Student: The target is an excisionase family DNA binding domain-containing protein from Brevibacterium.

Target sequence: MNTTKEAQEPLTLSSQEAAAMIPMGINQFRAAVRRGEIPHVKLGTKIRIPRRRFLDFINGEEES

Starting antibody Fv, numbered sequentially along each chain: VH: QVQLVQSGAEVKKPGASVKVSCKASGYTFILGFMHWVRQAPGQGLEWMGYIMPLNDVTKYNEKFKGKATMTSDTSASTAYMELSSLRSDDTAVYYCARALGGGFSYLDYWGQGTTVTVSS VL: DIVMTQSPSTLSASVGDRVTITCKASQSVSNYLAWYQQKPGKAPKLLISDASTLQSGVPSRFSGSGSGTEFTLTISSLQPDDFATYFCQQYYSLPRTFGQGTKLEIK

Predicted complex (target, then binder):
């Protein structure tokens, strides 16, 4: 139970935040984003990582 | 440029084991899933399973549990599939193939195939 | 297991013909359907993902359509290079399954 201030998780992550969840340096991560290997969205010049899609991506979710 | 290069053809006797390798280049190895697909002579394609190099999680087609063992070596960007207790009906071409993302993905790049022949 | 059934098993056609290959799934696979081309002695090559998304480098004469249980691969004007066997594959659920293949012979 979240008791106060929105323990609500943001809908997107920065590249730095997402890279910290896997064994990859930030420079490698950004290169992988540029190669289209990681789900992302562009908001103007900014790259954001959709949190739910990224977690599904790295967890390899399969139904059975 | 994504490339998957498999080890060479193998001829084995029944009861032996074989380990096929698949060396990947041109992409971040831990972000792809490596699938294995077999094709017996004159037959169609049969999915065997995949490995997630990120965490070594595997999913096998039930037909191949106990027959196939999938592993990976992230430092060598290489996936492996070992087939044990070989029988003549294990004779086939074995392909590795990459999927990006989770297991819901299609197979966008394929290795050249490794022919395994099992004969007495 | 989801059974993928292709028709026809063999198709003979002439250069320039419009060709349609059908793939039926035993239950819905949504749009999680890919088409592959395989030439003798070669690995399969991905043509179409997500039922209708043409892969980079694949000629625009190839197209895919369908969703749920029925899917088609169409070649709008058959070329000599299109002689091959074609497979559909679902990736909606485990185990992944392929259709039995359609051999396209050019006359």
């Amino acid at each position: 139970m979240n008791t106060t201030k929105e323990a609500q998780e943001p809908l997107t992550l920065s590249s730095q935040e997402a890279a910290a969840m896997i064994p990859m340096g930030i420079n490698q991560f950004r290169a992988a984003v540029r190669r289209g290997e990681i789900p992302h969205v562009k908001l103007g010049t900014k790259i954001r990582i959709p949190r739910r899609r990224f977690l599904d991506f790295i967890n390899g979710e399969e139904e059975s | 440029q994504v490339q998957l290069v498999q080890s060479g053809a193998e001829v084995k006797k029944p009861g032996a084991s074989v380990k096929v390798s698949c060396k990947a280049s041109g992409y971040t190895f831990i972000l792809g899933f490596m699938h294995w697909v077999r094709q017996a002579p004159g037959q169609g394609l049969e999915w065997m399973g995949y490995i997630m190099p990120l965490n070594d999680v595997t999913k096998y087609n039930e037909k191949f549990k106990g027959k196939a063992t999938m592993t990976s070596d992230t430092s060598a960007s290489t996936a492996y599939m070992e087939l044990s207790s070989l029988r003549s009906d294990d004779t086939a071409v074995y392909y590795c193939a990459r999927a990006l993302g989770g297991g819901f993905s299609y197979l966008d790049y394929w290795g050249q195939g490794t022919t395994v022949t099992v004969s007495s | 297991d989801i059974v993928m059934t292709q028709s026809p098993s063999t198709l003979s056609a002439s250069v320039g013909d419009r060709v349609t290959i059908t793939c039926k799934a035993s239950q819905s696979v949504s749009n999680y359907l890919a088409w592959y081309q395989q030439k003798p002695g070669k690995a399969p090559k991905l043509l179409i993902s997500d039922a209708s998304t043409l892969q980079s480098g694949v000629p625009s004469r190839f197209s895919g359509s369908g969703s749920g249980t029925e899917f088609t691969l169409t070649i709008s004007s058959l070329q000599p290079d299109d002689f091959a066997t074609y497979f559909c594959q679902q990736y909606y659920s485990l185990p992944r399954t392929f259709g039995q293949g359609t051999k396209l012979e050019i006359k």

Tutor: All structures and outcomes here are computed predictions, untested by experiment.

Student: How does VH T28->H fare against the target compared with the starting design?

Tutor: It is predicted to fare about equally. In CDR-H1, threonine hydrogen bonds to target R35 and E37. Histidine keeps only the bond from its own backbone to E37 and leans on target M24 and Q28. The pose shifts, and VL R96 moves its salt bridge from target E62 to E61. New contacts may offset the lost ones. The start remains the incumbent, our best design so far.

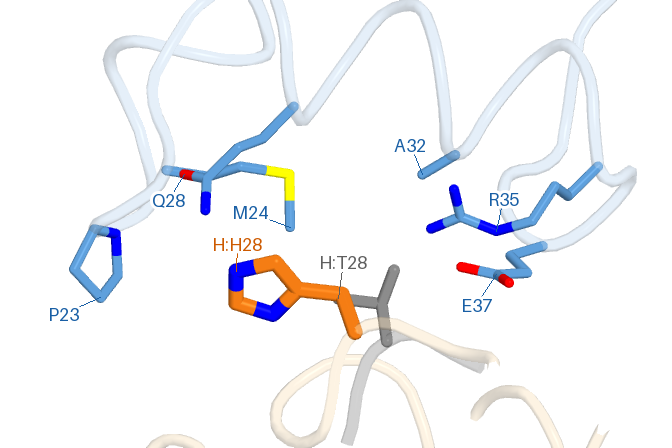
VH T28->H near target M24, Q28, R35 and E37, with the old side chain gray, the new one orange and target residues blue. Here and below, any dashes link polar atoms that lie close in one sampled model; a bond that most other predictions lack is treated as absent in the text.

Student: Is VH K59->Y predicted to strengthen or weaken binding?

Tutor: It is predicted to weaken it. This CDR-H2 lysine only grazes target E62, but its positive charge may suit that acidic stretch. The tyrosine design cannot be placed reliably on the target, so its contacts offer no explanation.

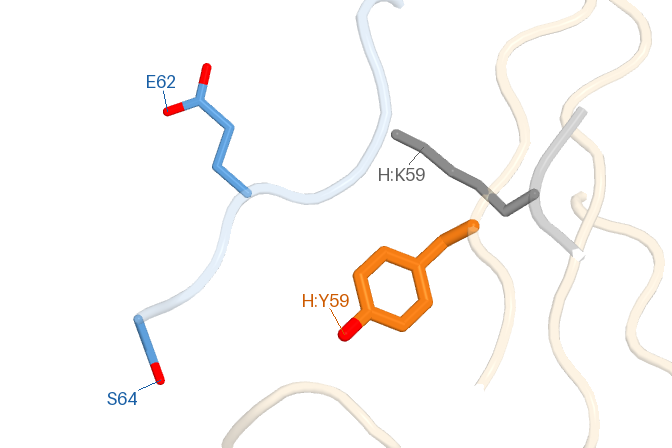
VH K59->Y with target E62 and S64.

Student: Hypothetically, would VH G102->I make binding worse or better?

Tutor: Neither, as modelled. The CDR-H3 glycine hardly reaches target F57, while isoleucine rests against both F57 and P39. There seems to be room for this branched hydrophobic side chain, but the extra contact brings no clear benefit.

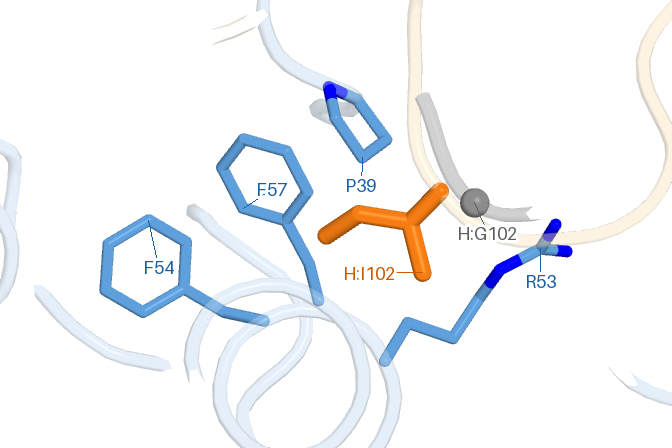
VH G102->I near target P39 and F57, with the old binder laid onto the new pose.

Student: Suppose VH L100->V is introduced. What happens to binding?

Tutor: It is predicted to improve greatly, and this design becomes the incumbent. Both side chains sit against target E37, so the differences lie around this CDR-H3 position. VH G101 gains a backbone-to-backbone hydrogen bond with E37, VH Y50 bonds to the backbone of target E62, and VH F104 meets target S64. The shorter valine may let the loop settle closer.

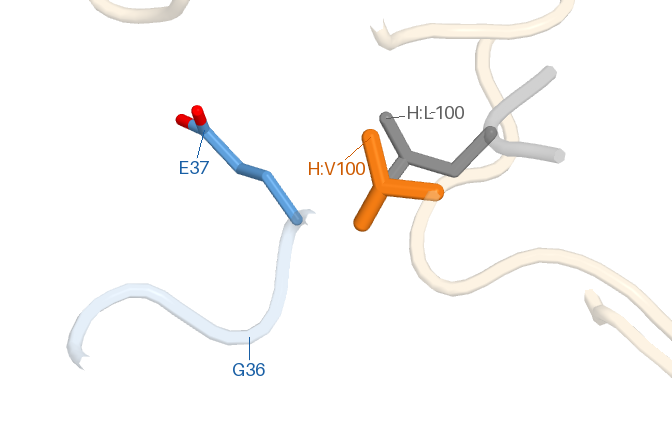
VH L100->V beside target G36 and E37.

Student: True or false: with VH G103->L, the antibody no longer binds as well as the incumbent.

Tutor: True, it is predicted to bind less well. This CDR-H3 glycine brushes target E61 and E62, and leucine presses against E62. A greasy side chain is a poor partner for a carboxylate, and the loop may also need glycine's flexibility.

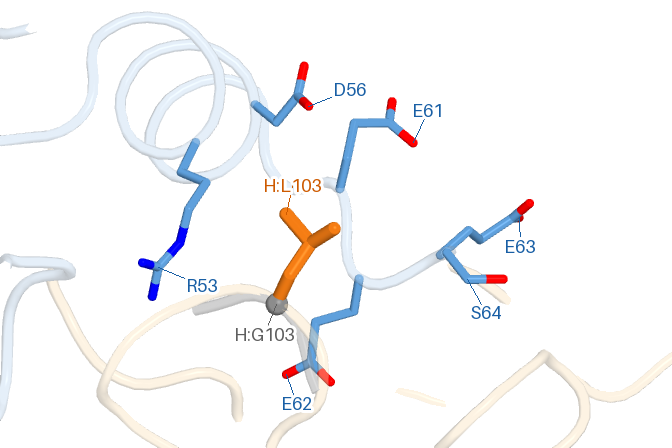
VH G103->L with target E61, E62 and their neighbours.

Student: How does VL S93->H fare against the incumbent?

Tutor: About equally, by prediction. The CDR-L3 serine has only faint contact with target S64, whereas histidine hydrogen bonds to target E63. Meanwhile two hydrogen bonds disappear, from VH N55 to the backbone of target N59 and from the VL Y92 backbone to S64. The gain and losses plausibly cancel.

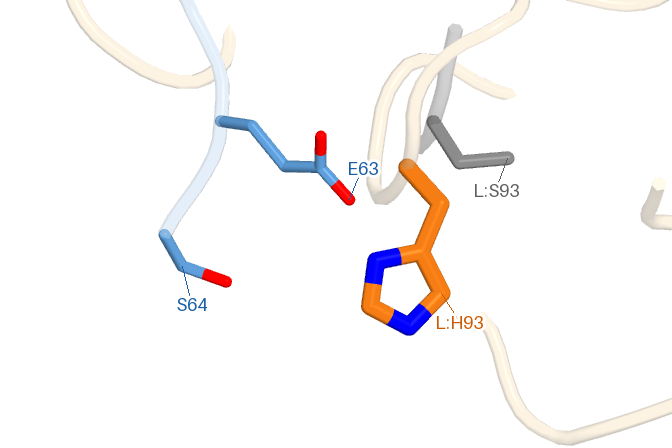
VL S93->H beside target E63 and S64.

Student: Does VL Y92->M strengthen or weaken predicted binding?

Tutor: Neither; predicted binding stays about the same. In CDR-L3, tyrosine lies against target S64 and bonds to it through its backbone. Methionine makes no lasting contact, and the bond from VH N55 to target N59 is lost too. This hold on the target's last residue appears dispensable.

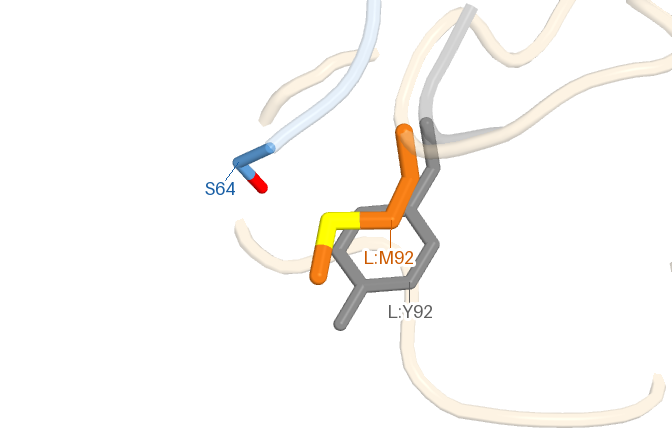
VL Y92->M with target S64.

Student: Would VL Y92->L make it a worse binder or a better one?

Tutor: Neither is expected, so tyrosine stays. Leucine gives up the target S64 contacts and just skims E63. VH F104 picks up contact with E63, while VH N55 again loses its bond to target N59. Both replacements suggest that an aromatic ring is optional here.

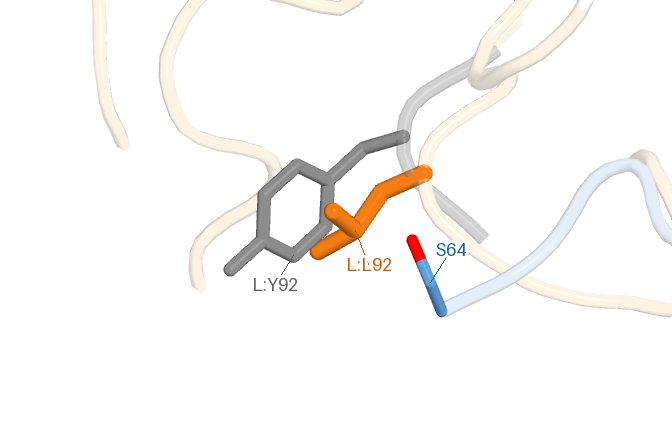
VL Y92->L with target S64.

Student: Suppose the mutation is VH T28->N. What happens?

Tutor: Predicted binding weakens sharply. Threonine's hydrogen bonds to target R35 and E37 give way to glancing contacts with those residues and with M24 and Q28. Asparagine is polar too, but its amide has a different reach and geometry. Histidine, in the starting design, finds substitute packing; asparagine seems to lose the bonds without compensation.

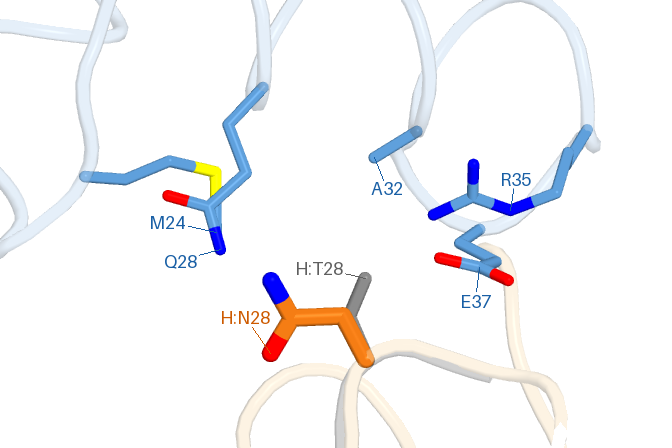
VH T28->N among target M24, Q28, R35 and E37.

Student: True or false: VH G101->P leaves the antibody binding less well than the incumbent.

Tutor: False; it is modelled to bind about as well. Proline has no backbone NH, and glycine's backbone hydrogen bond with target E37 goes, as does the contact of VH V100 with E37. In exchange, the ring in CDR-H3 nestles against target I38 and P39, and VH F104 reaches target E63. That packing may repay the loss.

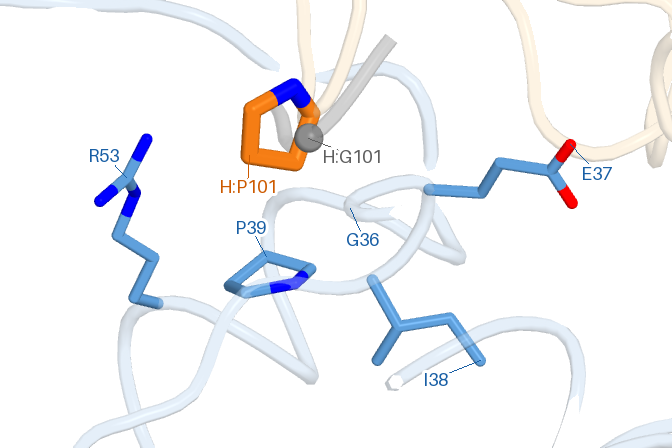
VH G101->P near target E37, I38 and P39.

Student: How does the VH F33->H design fare?

Tutor: Far worse than the incumbent, in the prediction. This CDR-H1 phenylalanine spans target F57, G60, E61 and E62, while histidine holds none of them steadily. VH Y50 also loses its bonds to the backbone of target G60 and E62, and VH M52 comes off target F57. The larger, nonpolar ring probably keeps this target segment in place for its neighbours.

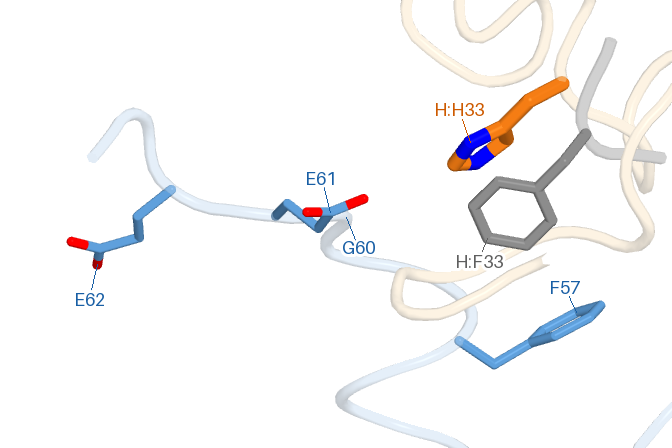
VH F33->H with target F57, G60, E61 and E62.

Student: Is VH I30->M expected to strengthen or weaken binding?

Tutor: It is expected to strengthen it, and it joins VH V100 in the new incumbent. Isoleucine in CDR-H1 contacts target P23, whereas methionine covers both P23 and M24. Its longer, unbranched side chain may mould itself better to this hydrophobic patch.

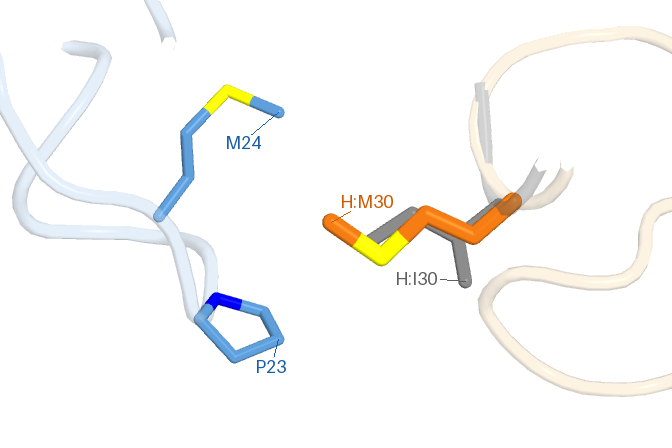
VH I30->M beside target P23 and M24.

Student: Hypothetically, is binding better or worse with VH F104->Y?

Tutor: Neither, as computed. The CDR-H3 phenylalanine rests on target S64, while tyrosine instead forms a backbone-to-backbone hydrogen bond with target E62. That bond does not use the added hydroxyl, and the trade looks even, so the incumbent stands.

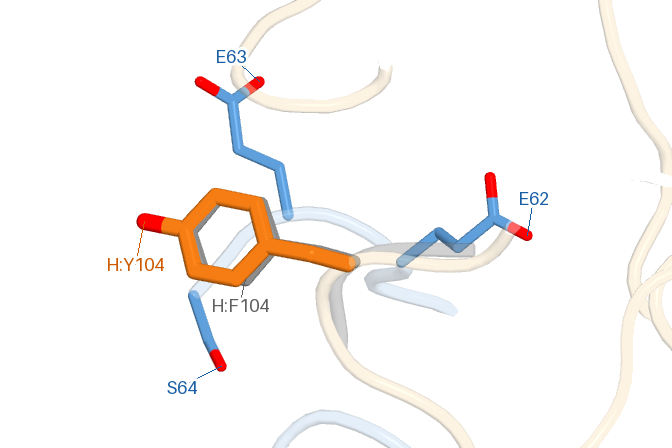
VH F104->Y near target E62, E63 and S64.

Student: What happens if VH G102->M is introduced?

Tutor: Binding is predicted to weaken. Glycine only brushes target P39 and F57. Methionine lies against target P39 and R53 and bonds to R53 through its backbone, while VH F104 loses target S64. Since isoleucine is tolerated here in the starting design, bulk alone is an unlikely cause. The longer chain may strain the loop, but the contacts do not settle it.

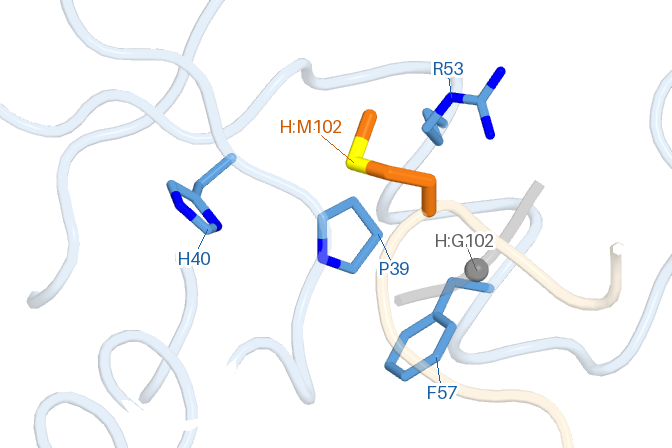
VH G102->M with target P39, R53 and F57.

Student: True or false: with VH Y27->E, binding falls short of the incumbent's.

Tutor: True, and the predicted drop is large. This CDR-H1 tyrosine scarcely meets target E37, and the glutamate design yields no trustworthy pose to inspect. A negative charge near E37 could be repelled, or the ring may support the loop's shape. Both are inferences.

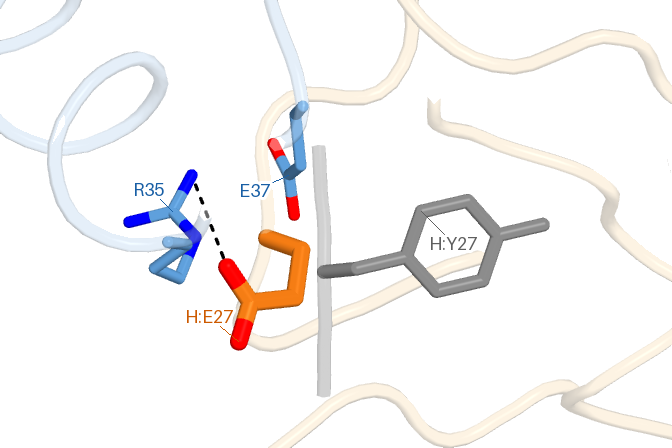
VH Y27->E near target R35 and E37.

Student: How does VH Y50->R compare with the incumbent?

Tutor: It is predicted to fare worse. In CDR-H2, tyrosine bonds to the backbone of target G60 and E62 and lies against E62. Arginine keeps only the G60 bond. VH F33 also loses target E61, and VL R96 loses its bond to the E62 backbone. A positive charge looks attractive beside glutamates, but the ring's shape and hydroxyl apparently matter more.

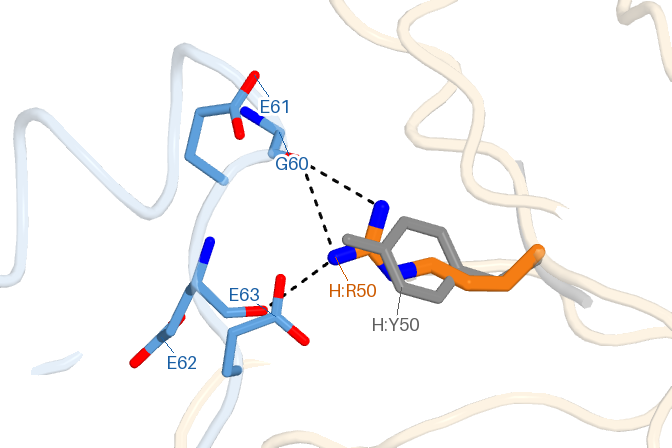
VH Y50->R with target G60, E61, E62 and E63.

Student: Is VH A99->D predicted to strengthen or weaken binding?

Tutor: It is predicted to weaken it greatly. Alanine in CDR-H3 lightly touches target E62, and aspartate finds no stable contact. VH F33 loses target E61 and E62, and VH F104 moves from target S64 to E62, which VL L94 now meets too. An added carboxylate may repel the acidic tail and rearrange it.

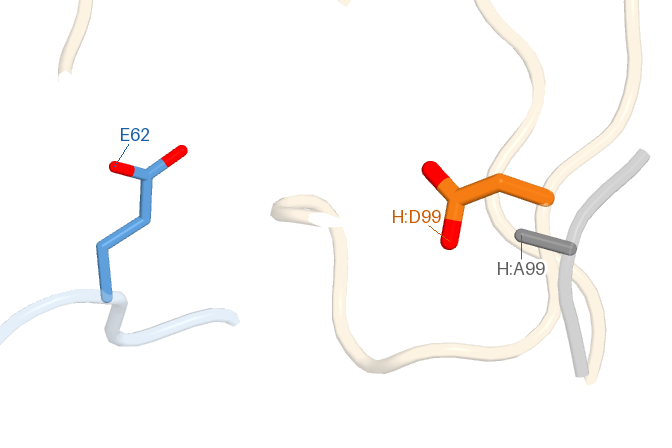
VH A99->D beside target E62.

Student: Which design ranks best overall?

Tutor: The one carrying VH L100->V and VH I30->M. Its predicted binding is far better than the start's, with moderate confidence in the modelled interface.

Its sequence: VH: QVQLVQSGAEVKKPGASVKVSCKASGYTFMLGFMHWVRQAPGQGLEWMGYIMPLNDVTKYNEKFKGKATMTSDTSASTAYMELSSLRSDDTAVYYCARAVGGGFSYLDYWGQGTTVTVSS VL: DIVMTQSPSTLSASVGDRVTITCKASQSVSNYLAWYQQKPGKAPKLLISDASTLQSGVPSRFSGSGSGTEFTLTISSLQPDDFATYFCQQYYSLPRTFGQGTKLEIK

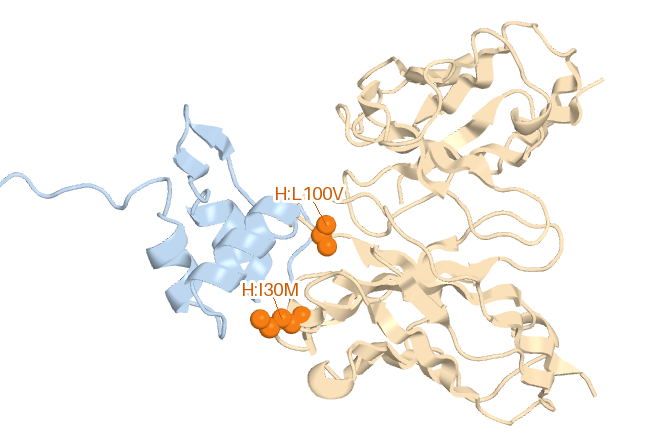
The whole final complex, with the target pale blue, the binder pale orange and the side chains from VH I30->M and VH L100->V as orange spheres.

Student: What does this target want from a binder?

Tutor: The predictions favor hydrophobic side chains over target P23, M24, I38, F57 and I58, supplied by VH M30, L31, M52 and L54, with flexible methionine preferred to isoleucine at VH 30. Around target R35 and E37, they favor a hydrogen-bonding threonine at VH 28 and a compact valine at VH 100. Along the acidic tail, they favor phenylalanine at VH 33 and tyrosine at VH 50, alongside salt bridges from VH K59 to target E61 and from VL R96 to target E62.

They argue against acidic residues at VH 27 and 99, asparagine at VH 28, histidine at VH 33, arginine at VH 50 and tyrosine at VH 59. Glycine is preferred to methionine at VH 102 and to leucine at VH 103, so extra contact alone is no guarantee of improvement. VL 92 and 93 and VH 101 and 104 accept the replacements considered here, with no clear predicted gain.